An exposed β-sheet offers a binder little to enclose. On this target, a putative nickel-responsive regulator from Euryarchaeota, the strands mix branched hydrocarbon side chains with threonine hydroxyls and charged groups, so a helical partner has to cover the greasy parts without stranding the polar ones. All structures and binding effects described here are computed, not measured.

Target: MSVISISINDELLEKLDKFLHLKGFSTRSEIFREALREYVTTEVWEEEKGPLVVTGMVISSKKSESPLNTIHHKYEHVVETTLHTHLDEKNCLEIFILKGDTKDIKEFLNELKVLSGVKAVRHALISAEV

Starting binder, 87 residues: QKKSKSSGSLIDILEILLEAAEIMKKNPKKKKQAIEFFKKLFKYIPKNYSSPEFQEDVLALMQVFSALMPPEDYEELKEIFKKALKN

Predicted starting complex, target first:
């Protein structure tokens, strides 16, 4: 059995304690174990060989627009469609549908997550067989 | 009771679509593009996504988006989704 320590801001911890009472968990550790189990189960898509269909979004600064275009061209074979809009003078939103091999989709998402100026990347698996 | 692999991510899909809908209300040209995007998205939903829970969640999402589109486009998307689920 392993023990780990994590730091959590006070607002998130307060929300967790409220959730503990509502859901009947006895300890914070029970919530963390359940949340981690659910995350691992949901994000373990290495068992899915493809083709996958994934939808997602990127929120980024305008300075990231050219590097984002480069990544989209690199992964053009999996980028089925995109929708781009400006949130304000400095921020952009892009929504996408990906279709292809698990490896290529994971690489695309990881390149987005590490790009300078990217503020959020979210995705959801739609289908494991298309 | 049995979850499909994609239904476990439905909350993430709803969150993405809701954030997109709020942003696209501010740009009329993007409204048409958003409708076409959702039409394409619904075509990728596989027929084995037939659980009543999934259907209810997607229909609730479509109600949130109805304010972003003309009624005829909303009814078209609703019919596309219903056809995708019947088989």
């Amino acid at each position: 059995m392993s023990v780990i320590s994590i730091s959590i801001n006070d607002e998130l911890l307060e929300k967790l304690d409220k959730f503990l009472h509502l859901k009947g968990f006895s300890t914070r550790s029970e919530i963390f174990r359940e949340a981690l189990r659910e995350y691992v189960t949901t994000e373990v898509w290495e068992e899915e060989k493809g083709p996958l269909v994934v939808t997602g979004m990127v929120i980024s600064s305008k300075k990231s627009e050219s590097p984002l275009n480069t990544i989209h061209h690199k992964y053009e074979h999996v980028v089925e469609t995109t929708l781009h809009t400006h949130l304000d003078e400095k921020n952009c939103l892009e929504i996408f549908i990906l279709k292809g091999d698990t490896k290529d989709i994971k690489e695309f998402l990881n390149e987005l997550k590490v790009l300078s100026g990217v503020k959020a990347v979210r995705h959801a698996l739609i289908s494991a067989e298309v | 009771q049995k979850k499909s692999k994609s239904s476990g991510s439905l909350i993430d899909i709803l969150e993405i679509l809701l954030e997109a809908a709020e942003i696209m209300k501010k740009n009329p040209k993007k409204k048409k593009q958003a409708i076409e995007f959702f039409k394409k998205l619904f075509k990728y939903i596989p027929k084995n996504y037939s659980s009543p829970e999934f259907q209810e969640d997607v229909l609730a999402l479509m109600q949130v988006f109805s304010a972003l589109m003309p009624p005829e486009d909303y009814e078209e998307l609703k019919e596309i989704f219903k056809k995708a689920l019947k088989n």

The binder presents two helices, with Ile16 and Ile23 on the first and Phe37, Leu41 and Tyr44 on the second. Each round mutates the running best, initially this sequence.

Scoring of M24F/F37Y/N48S against the target places it above the running best in predicted binding. Binder Phe24 keeps methionine's contact with target Leu83 and adds Thr85. Tyr37 still lies against target Ile95 and Ile97, no longer Thr81 or Phe96, and hydrogen-bonds to Thr55. Position 48 makes no lasting contact either way. The binder resettles, bringing Leu10 and Ile13 onto the sheet. Wider coverage and a paired hydroxyl plausibly help, though their shares cannot be separated. All three mutations carry forward.

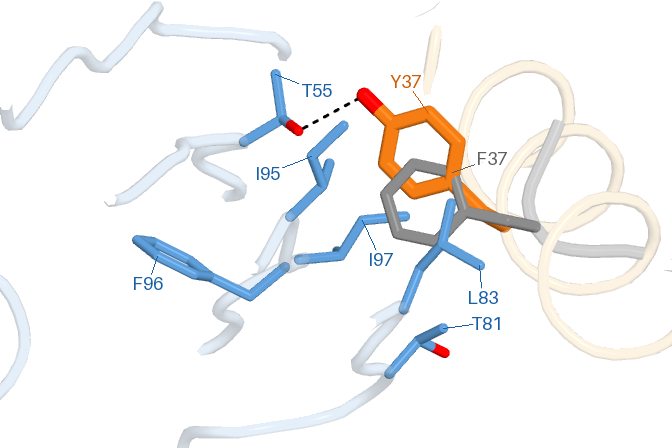
F37Y near target Thr55, Ile95 and Ile97, with the old side chain gray, the new one orange and target residues blue. Throughout, dashed lines are the polar contacts of just the one model drawn; the discussion ignores those that don't recur across predictions.

Following L17R/K30R/Y37I, the modelled complex is far less stable. No reliable placement emerges, so only the old contacts offer clues. Binder Leu17 rested on target Ile95, an awkward neighbor for a charged arginine, and isoleucine cannot reproduce Tyr37's bond to target Thr55. Arg30 keeps the charge of the lysine that bonded to target Thr85.

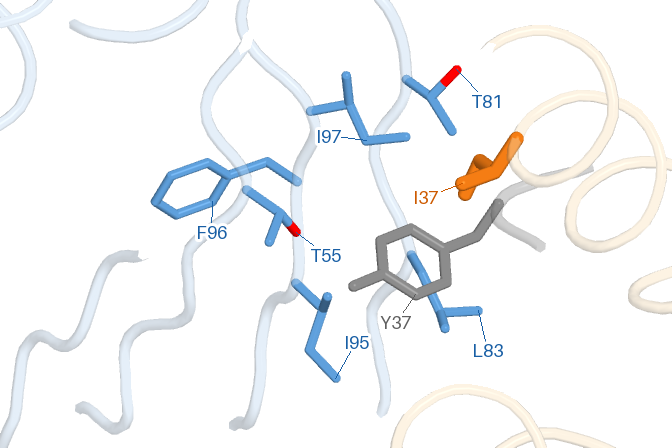
Y37I overlaid on the earlier pose, near target Thr55, Ile95 and Ile97.

Next comes L10V/K30Q/Q33K, predicted to bind much more loosely than the running best, with its position unresolved. Valine shortens binder Leu10, which reached target Ile126, while the positive charge leaves position 30, beside target Thr85, for position 33, which only grazed the sheet. The old contacts single out no cause.

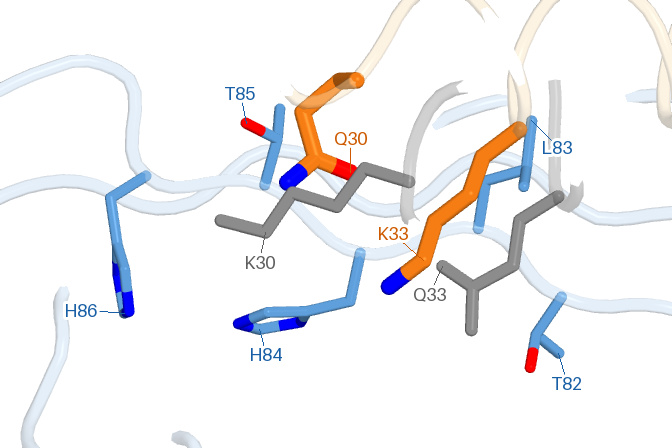
K30Q and Q33K with target Leu83, His84 and Thr85.

The computed binding call for S9Y/Y37V is a large loss. Binder Ser9 bonded to the backbone of target His123, where a ring may be too bulky. Valine at 37 lacks both tyrosine's reach and its hydroxyl. The variant cannot be docked with confidence, and either change could be responsible.

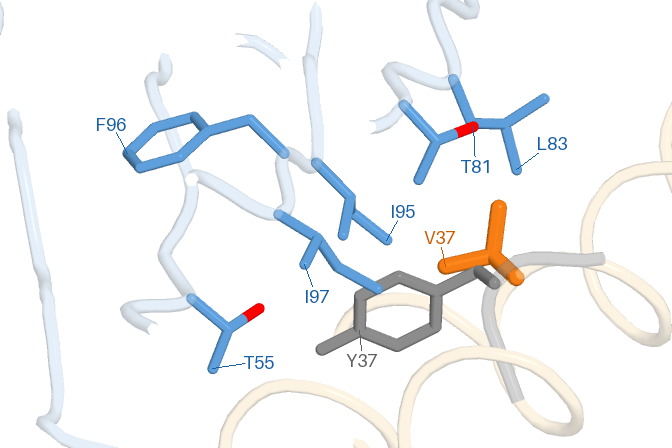
Y37V with target Thr55, Ile95 and Ile97.

Q33S/P46A is likely an improvement, by prediction. Binder Gln33 merely brushed target Leu83, whereas the smaller serine sits against it. Ala46 gives up proline's faint contact with target Ile126 and Ser127, but alanine generally suits a helix better. The binder moves again: Ile13 trades target Gly56 for Ile126, Ile16 gains Gly56 and His123, and Ser9 and Leu10 lose their holds. Better seating may explain the gain. Both mutations are kept.

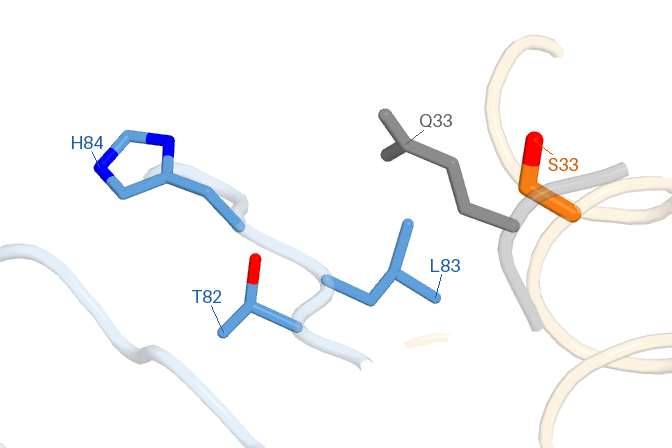
Q33S beside target Thr82, Leu83 and His84.

Scoring puts E19A/L41F/Y49R far below the running best in predicted binding. Binder Ala19 forfeits the salt bridge to target Arg122 and most contact with Met57. Phe41 meets target Ile126 instead of Thr55 and Ile97, suggesting that the ring does not fit leucine's space. Arg49 loses tyrosine's marginal contacts. In the displaced complex, binder Asp12 takes over Arg122, but Ala20 leaves target Ile95 and Phe24 leaves Leu83.

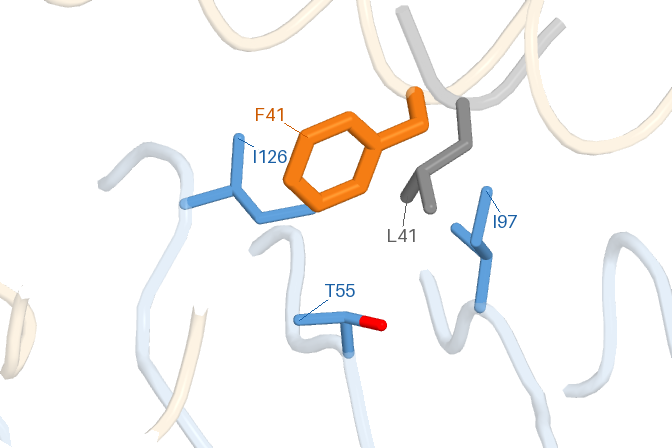
L41F near target Thr55, Ile97 and Ile126, with the old binder overlaid on the new pose.

With Y37H/I45F, the complex is expected to be much less stable, and no dependable arrangement is found. In the running best, binder Tyr37 spans target Thr81, Leu83, Ile95, Phe96 and Ile97, bonding to Thr55 and the Phe96 backbone. Histidine is shorter and more polar, probably a poor substitute there. Phe45 also adds bulk where isoleucine just reached target Ile126.

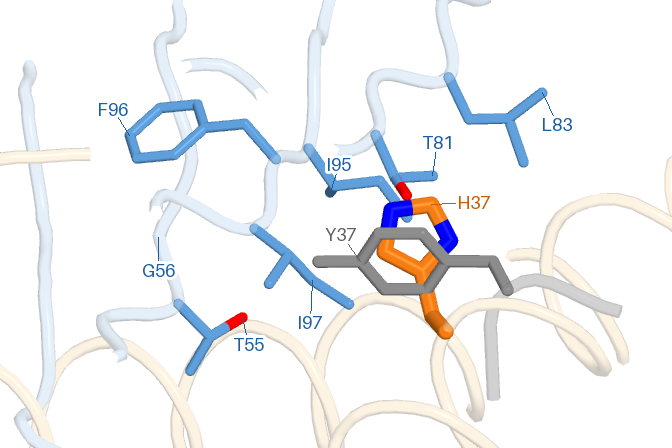
Y37H superposed on the earlier pose, among target Thr55, Ile95, Phe96 and Ile97.

D12I/Y44Q yields a far looser predicted binder, without a settled orientation. Binder Tyr44 covered target Val53, Ile97 and Ile126 while hydrogen-bonding to Glu80. Glutamine can donate a hydrogen bond but has no comparable flat face. Ile12 removes a charge from a position that only skimmed target Ala124.

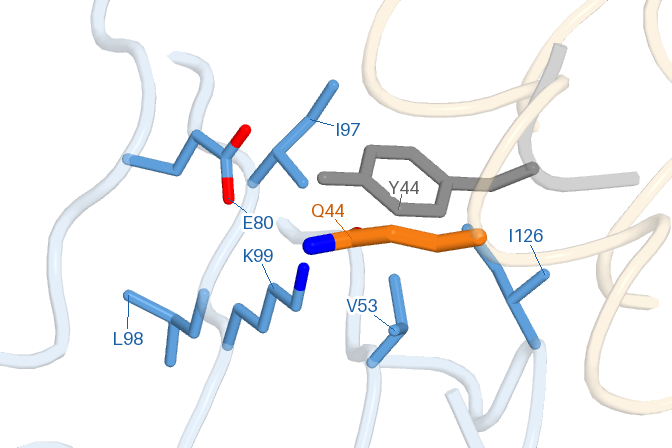
Y44Q overlaid on the earlier pose, near target Val53, Glu80, Ile97 and Ile126.

For K30A/L41I, the predicted binding call is a loss. Alanine removes binder Lys30's hydrogen bond to the backbone of target His84. Ile41 retains target Thr55 and Ile97 and adds Ile126, yet binder Ser33 slips off target Leu83 and Tyr44 off Ile97. The missing bond, or β-branching that disturbs neighboring side chains, may outweigh the added contact.

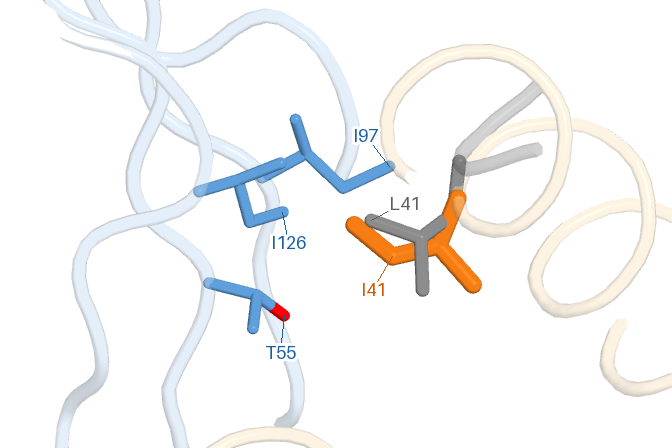
L41I with target Thr55, Ile97 and Ile126.

I13R/F24Y/S33G is likely a major setback, and the prediction leaves its placement uncertain. Arginine puts charge where binder Ile13 met target Ile126. Tyr24 adds a hydroxyl to a ring lying against target Leu83, Thr85 and Ile95. Glycine removes Ser33's contact with Leu83 and tends to weaken helices. Each is a plausible liability.

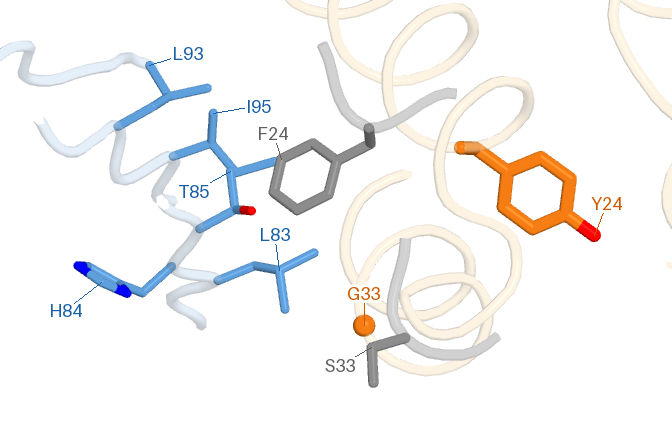
F24Y and S33G on the earlier pose, near target Leu83, Thr85 and Ile95.

K5N/A20V/Y44R scores well beneath the running best in computed binding, with no trustworthy geometry. Binder Lys5 had no regular partner. Ala20 lay against target Ile95, where valine may crowd. Arg44 could in principle pair with target Glu80, but it gives up the ring and brings positive charge near target Lys99.

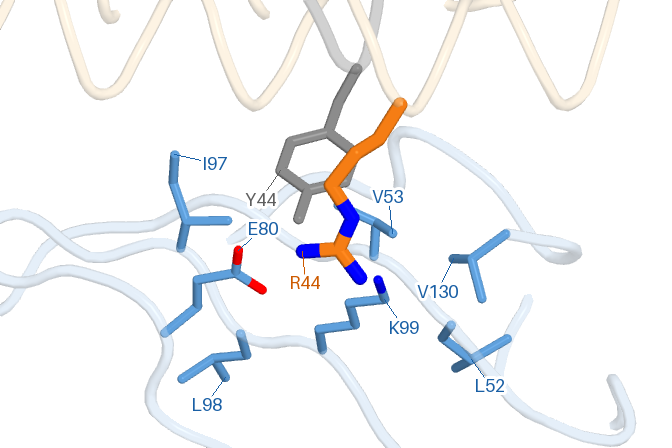
Y44R laid onto the earlier pose, near target Val53, Glu80, Ile97 and Lys99.

Following G8S/F24Q/Y37F, modelled stability falls sharply and the binding arrangement is unclear. Binder Gly8 had no partner to lose. Phe37 drops the hydroxyl available to target Thr55, while Gln24 sets an amide against target Leu83 and Ile95. The starting binder docked with Phe37, so the hydroxyl alone may not explain this result.

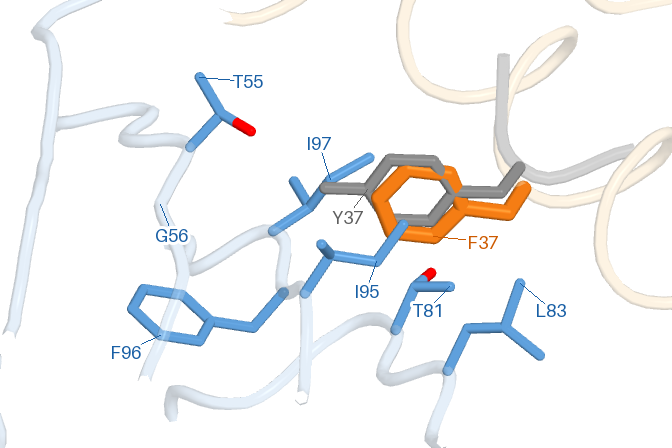
Y37F superposed on the earlier pose, near target Thr55, Phe96 and Ile97.

The evaluation of K5L/K47M/S48T predicts a much weaker binder, which cannot be positioned reliably. Binder Ser48 touched target Ile126, Lys47 only brushed Val130, and Lys5 was free. Two positive charges disappear and a branched residue enters the helix, but these sparse contacts do not account for so large an effect.

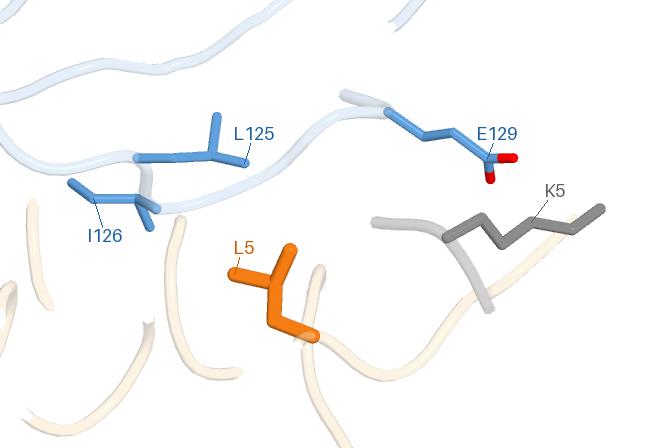
K5L overlaid on the earlier pose, near target Leu125, Ile126 and Glu129.

The modelled binding call for S7E/Y44V is a large loss. Binder position 7 stays clear of the target before and after. Val44 keeps target Val53 and Ile126 but loses Ile97 and all contact with Glu80, including the hydrogen bond. This points to position 44, suggesting that a small hydrophobe does only part of tyrosine's job.

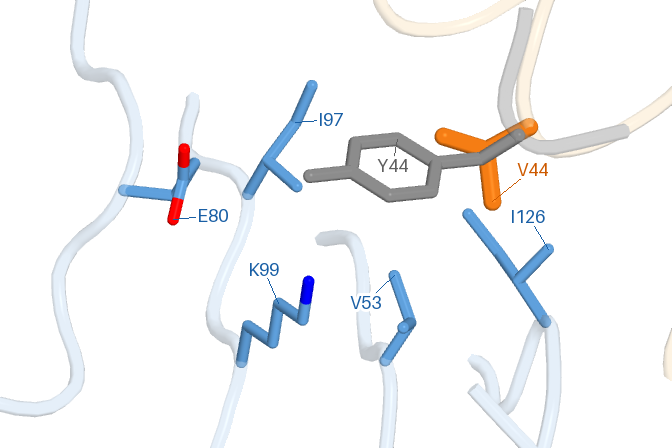
Y44V with target Val53, Glu80, Ile97 and Ile126.

S9Y/S48Q is predicted to be a severe setback, with no convincing docked structure. Both binder serines grow: Ser9 grazed target Leu125, and Ser48 rested against Ile126. Crowding along this strand is possible. Tyr9 has now appeared in two poor variants, though never alone.

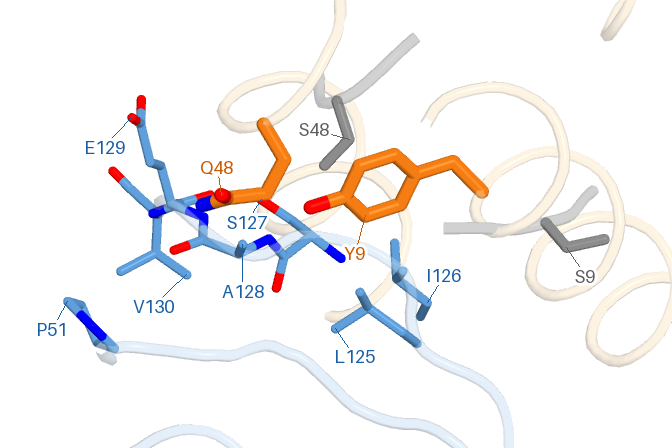
S48Q and S9Y laid onto the earlier pose, near target Leu125, Ile126 and Ser127.

Scoring of S7V/F24K/K40T leaves predicted binding far below the running best. Binder Lys24 abandons the patch of target Leu83, Thr85 and Ile95 for Leu87 and the His86 backbone, as a charge avoiding burial might. Thr40 loses lysine's hydrogen bond to target Thr81 but touches Glu80, Thr81 and Ile97. Val7 stays unengaged. As the binder shifts, Ile13 loses target Ile126, and Ile16 loses Gly56 and His123.

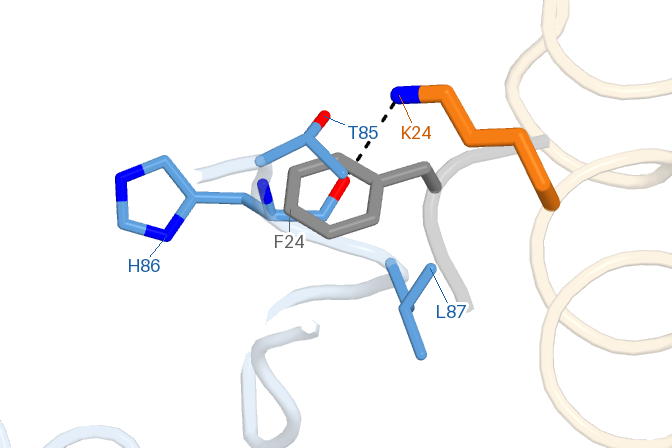
F24K near target Thr85, His86 and Leu87, with the old binder overlaid on the new pose.

After K40I/Y44S, the computed complex is far less stable and its geometry indeterminate. Isoleucine cannot replace binder Lys40's bond to target Thr81. Ser44 retains a hydroxyl, but probably holds it too close to the helix to reach target Glu80, and offers little cover for Val53 or Ile97.

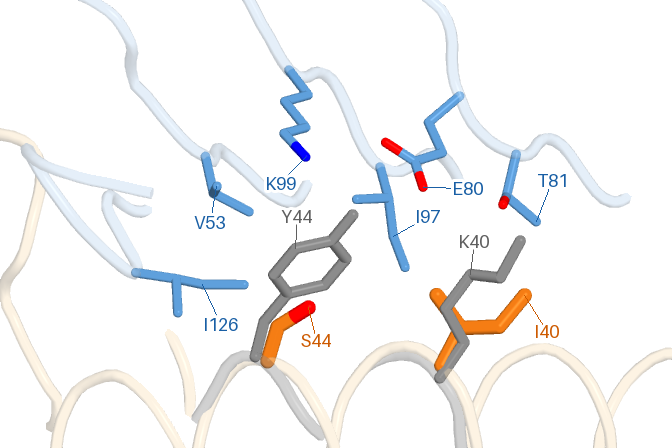
Y44S and K40I on the earlier pose, near target Val53, Glu80, Thr81 and Ile97.

G8Q/L41V/Y44S is expected to bind far more loosely, and no clear binding mode appears. Binder Gly8 was outside the interface, but Leu41 and Tyr44 both leaned on target Ile97. Shortening them together likely leaves that part of the sheet uncovered.

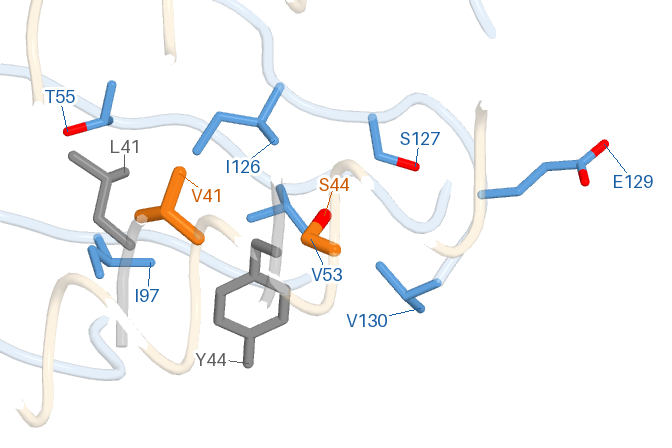
Y44S and L41V superposed on the earlier pose, near target Val53, Thr55, Ile97 and Ile126.

The predicted binding call for Q1N/S9Q/A34L is a gain. Binder Ala34 scarcely reached target Leu83, whereas leucine packs against it. Gln9 only brushes target Val44 and Leu125, position 1 stays free, and binder Lys40 loses its bond to target Thr81. The added hydrophobic contact is the likeliest benefit, although it is not tested alone. All three mutations are retained.

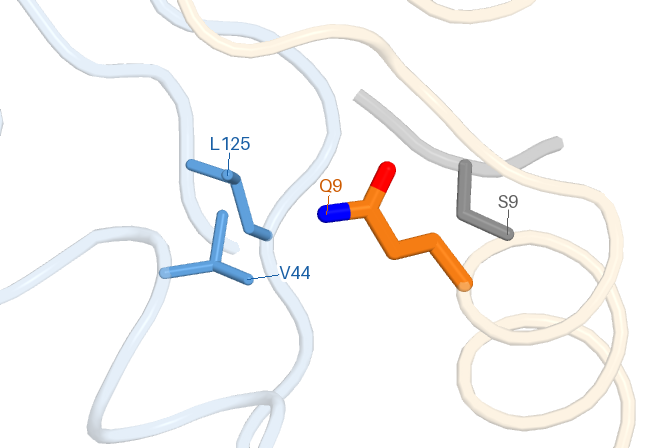
S9Q beside target Val44 and Leu125.

This design, carrying Q1N/S9Q/M24F/Q33S/A34L/F37Y/P46A/N48S, is the best overall, with a confidently modelled interface and far better predicted binding than the start.

Final binder: NKKSKSSGQLIDILEILLEAAEIFKKNPKKKKSLIEYFKKLFKYIAKSYSSPEFQEDVLALMQVFSALMPPEDYEELKEIFKKALKN

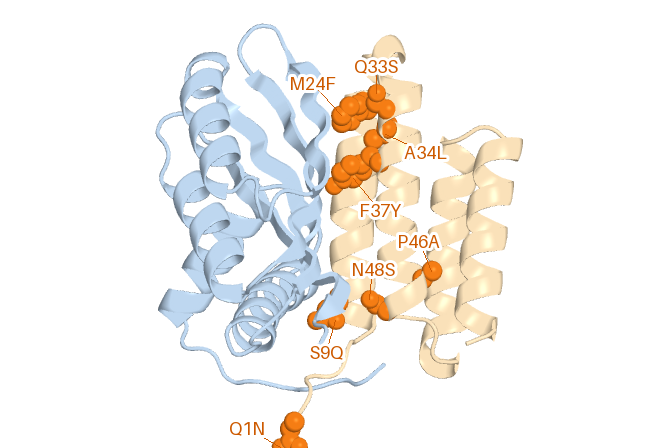
The whole final complex, with the target pale blue, the binder pale orange and side chains that differ from the start as orange spheres.

The predictions favor close hydrophobic coverage of the sheet, with tyrosines where greasy and polar groups meet. Binder Tyr37 covers target Ile95 and Ile97 while bonding to Thr55 and the Phe96 backbone, and Tyr44 covers Val53, Ile97 and Ile126 while bonding to Glu80. Leu41 fits between them. Target Leu83 is best served by binder Phe24, Leu34 and a small Ser33. On the first helix, Ile13, Ile16, Ala20 and Ile23 extend the nonpolar face.

Around that face, the favored design pairs binder Glu15 and Glu19 with target Arg122, Asp12 with target Arg37, and Lys30 with the backbone of target His84. The predictions argue against replacing either tyrosine, putting polar or charged groups at binder positions 13, 17 or 24, reshaping Leu41, or placing a ring at position 9. Since every round combines mutations, these preferences are inferred, and they are best supported at positions 24, 37 and 44, where several different replacements accompany large predicted losses.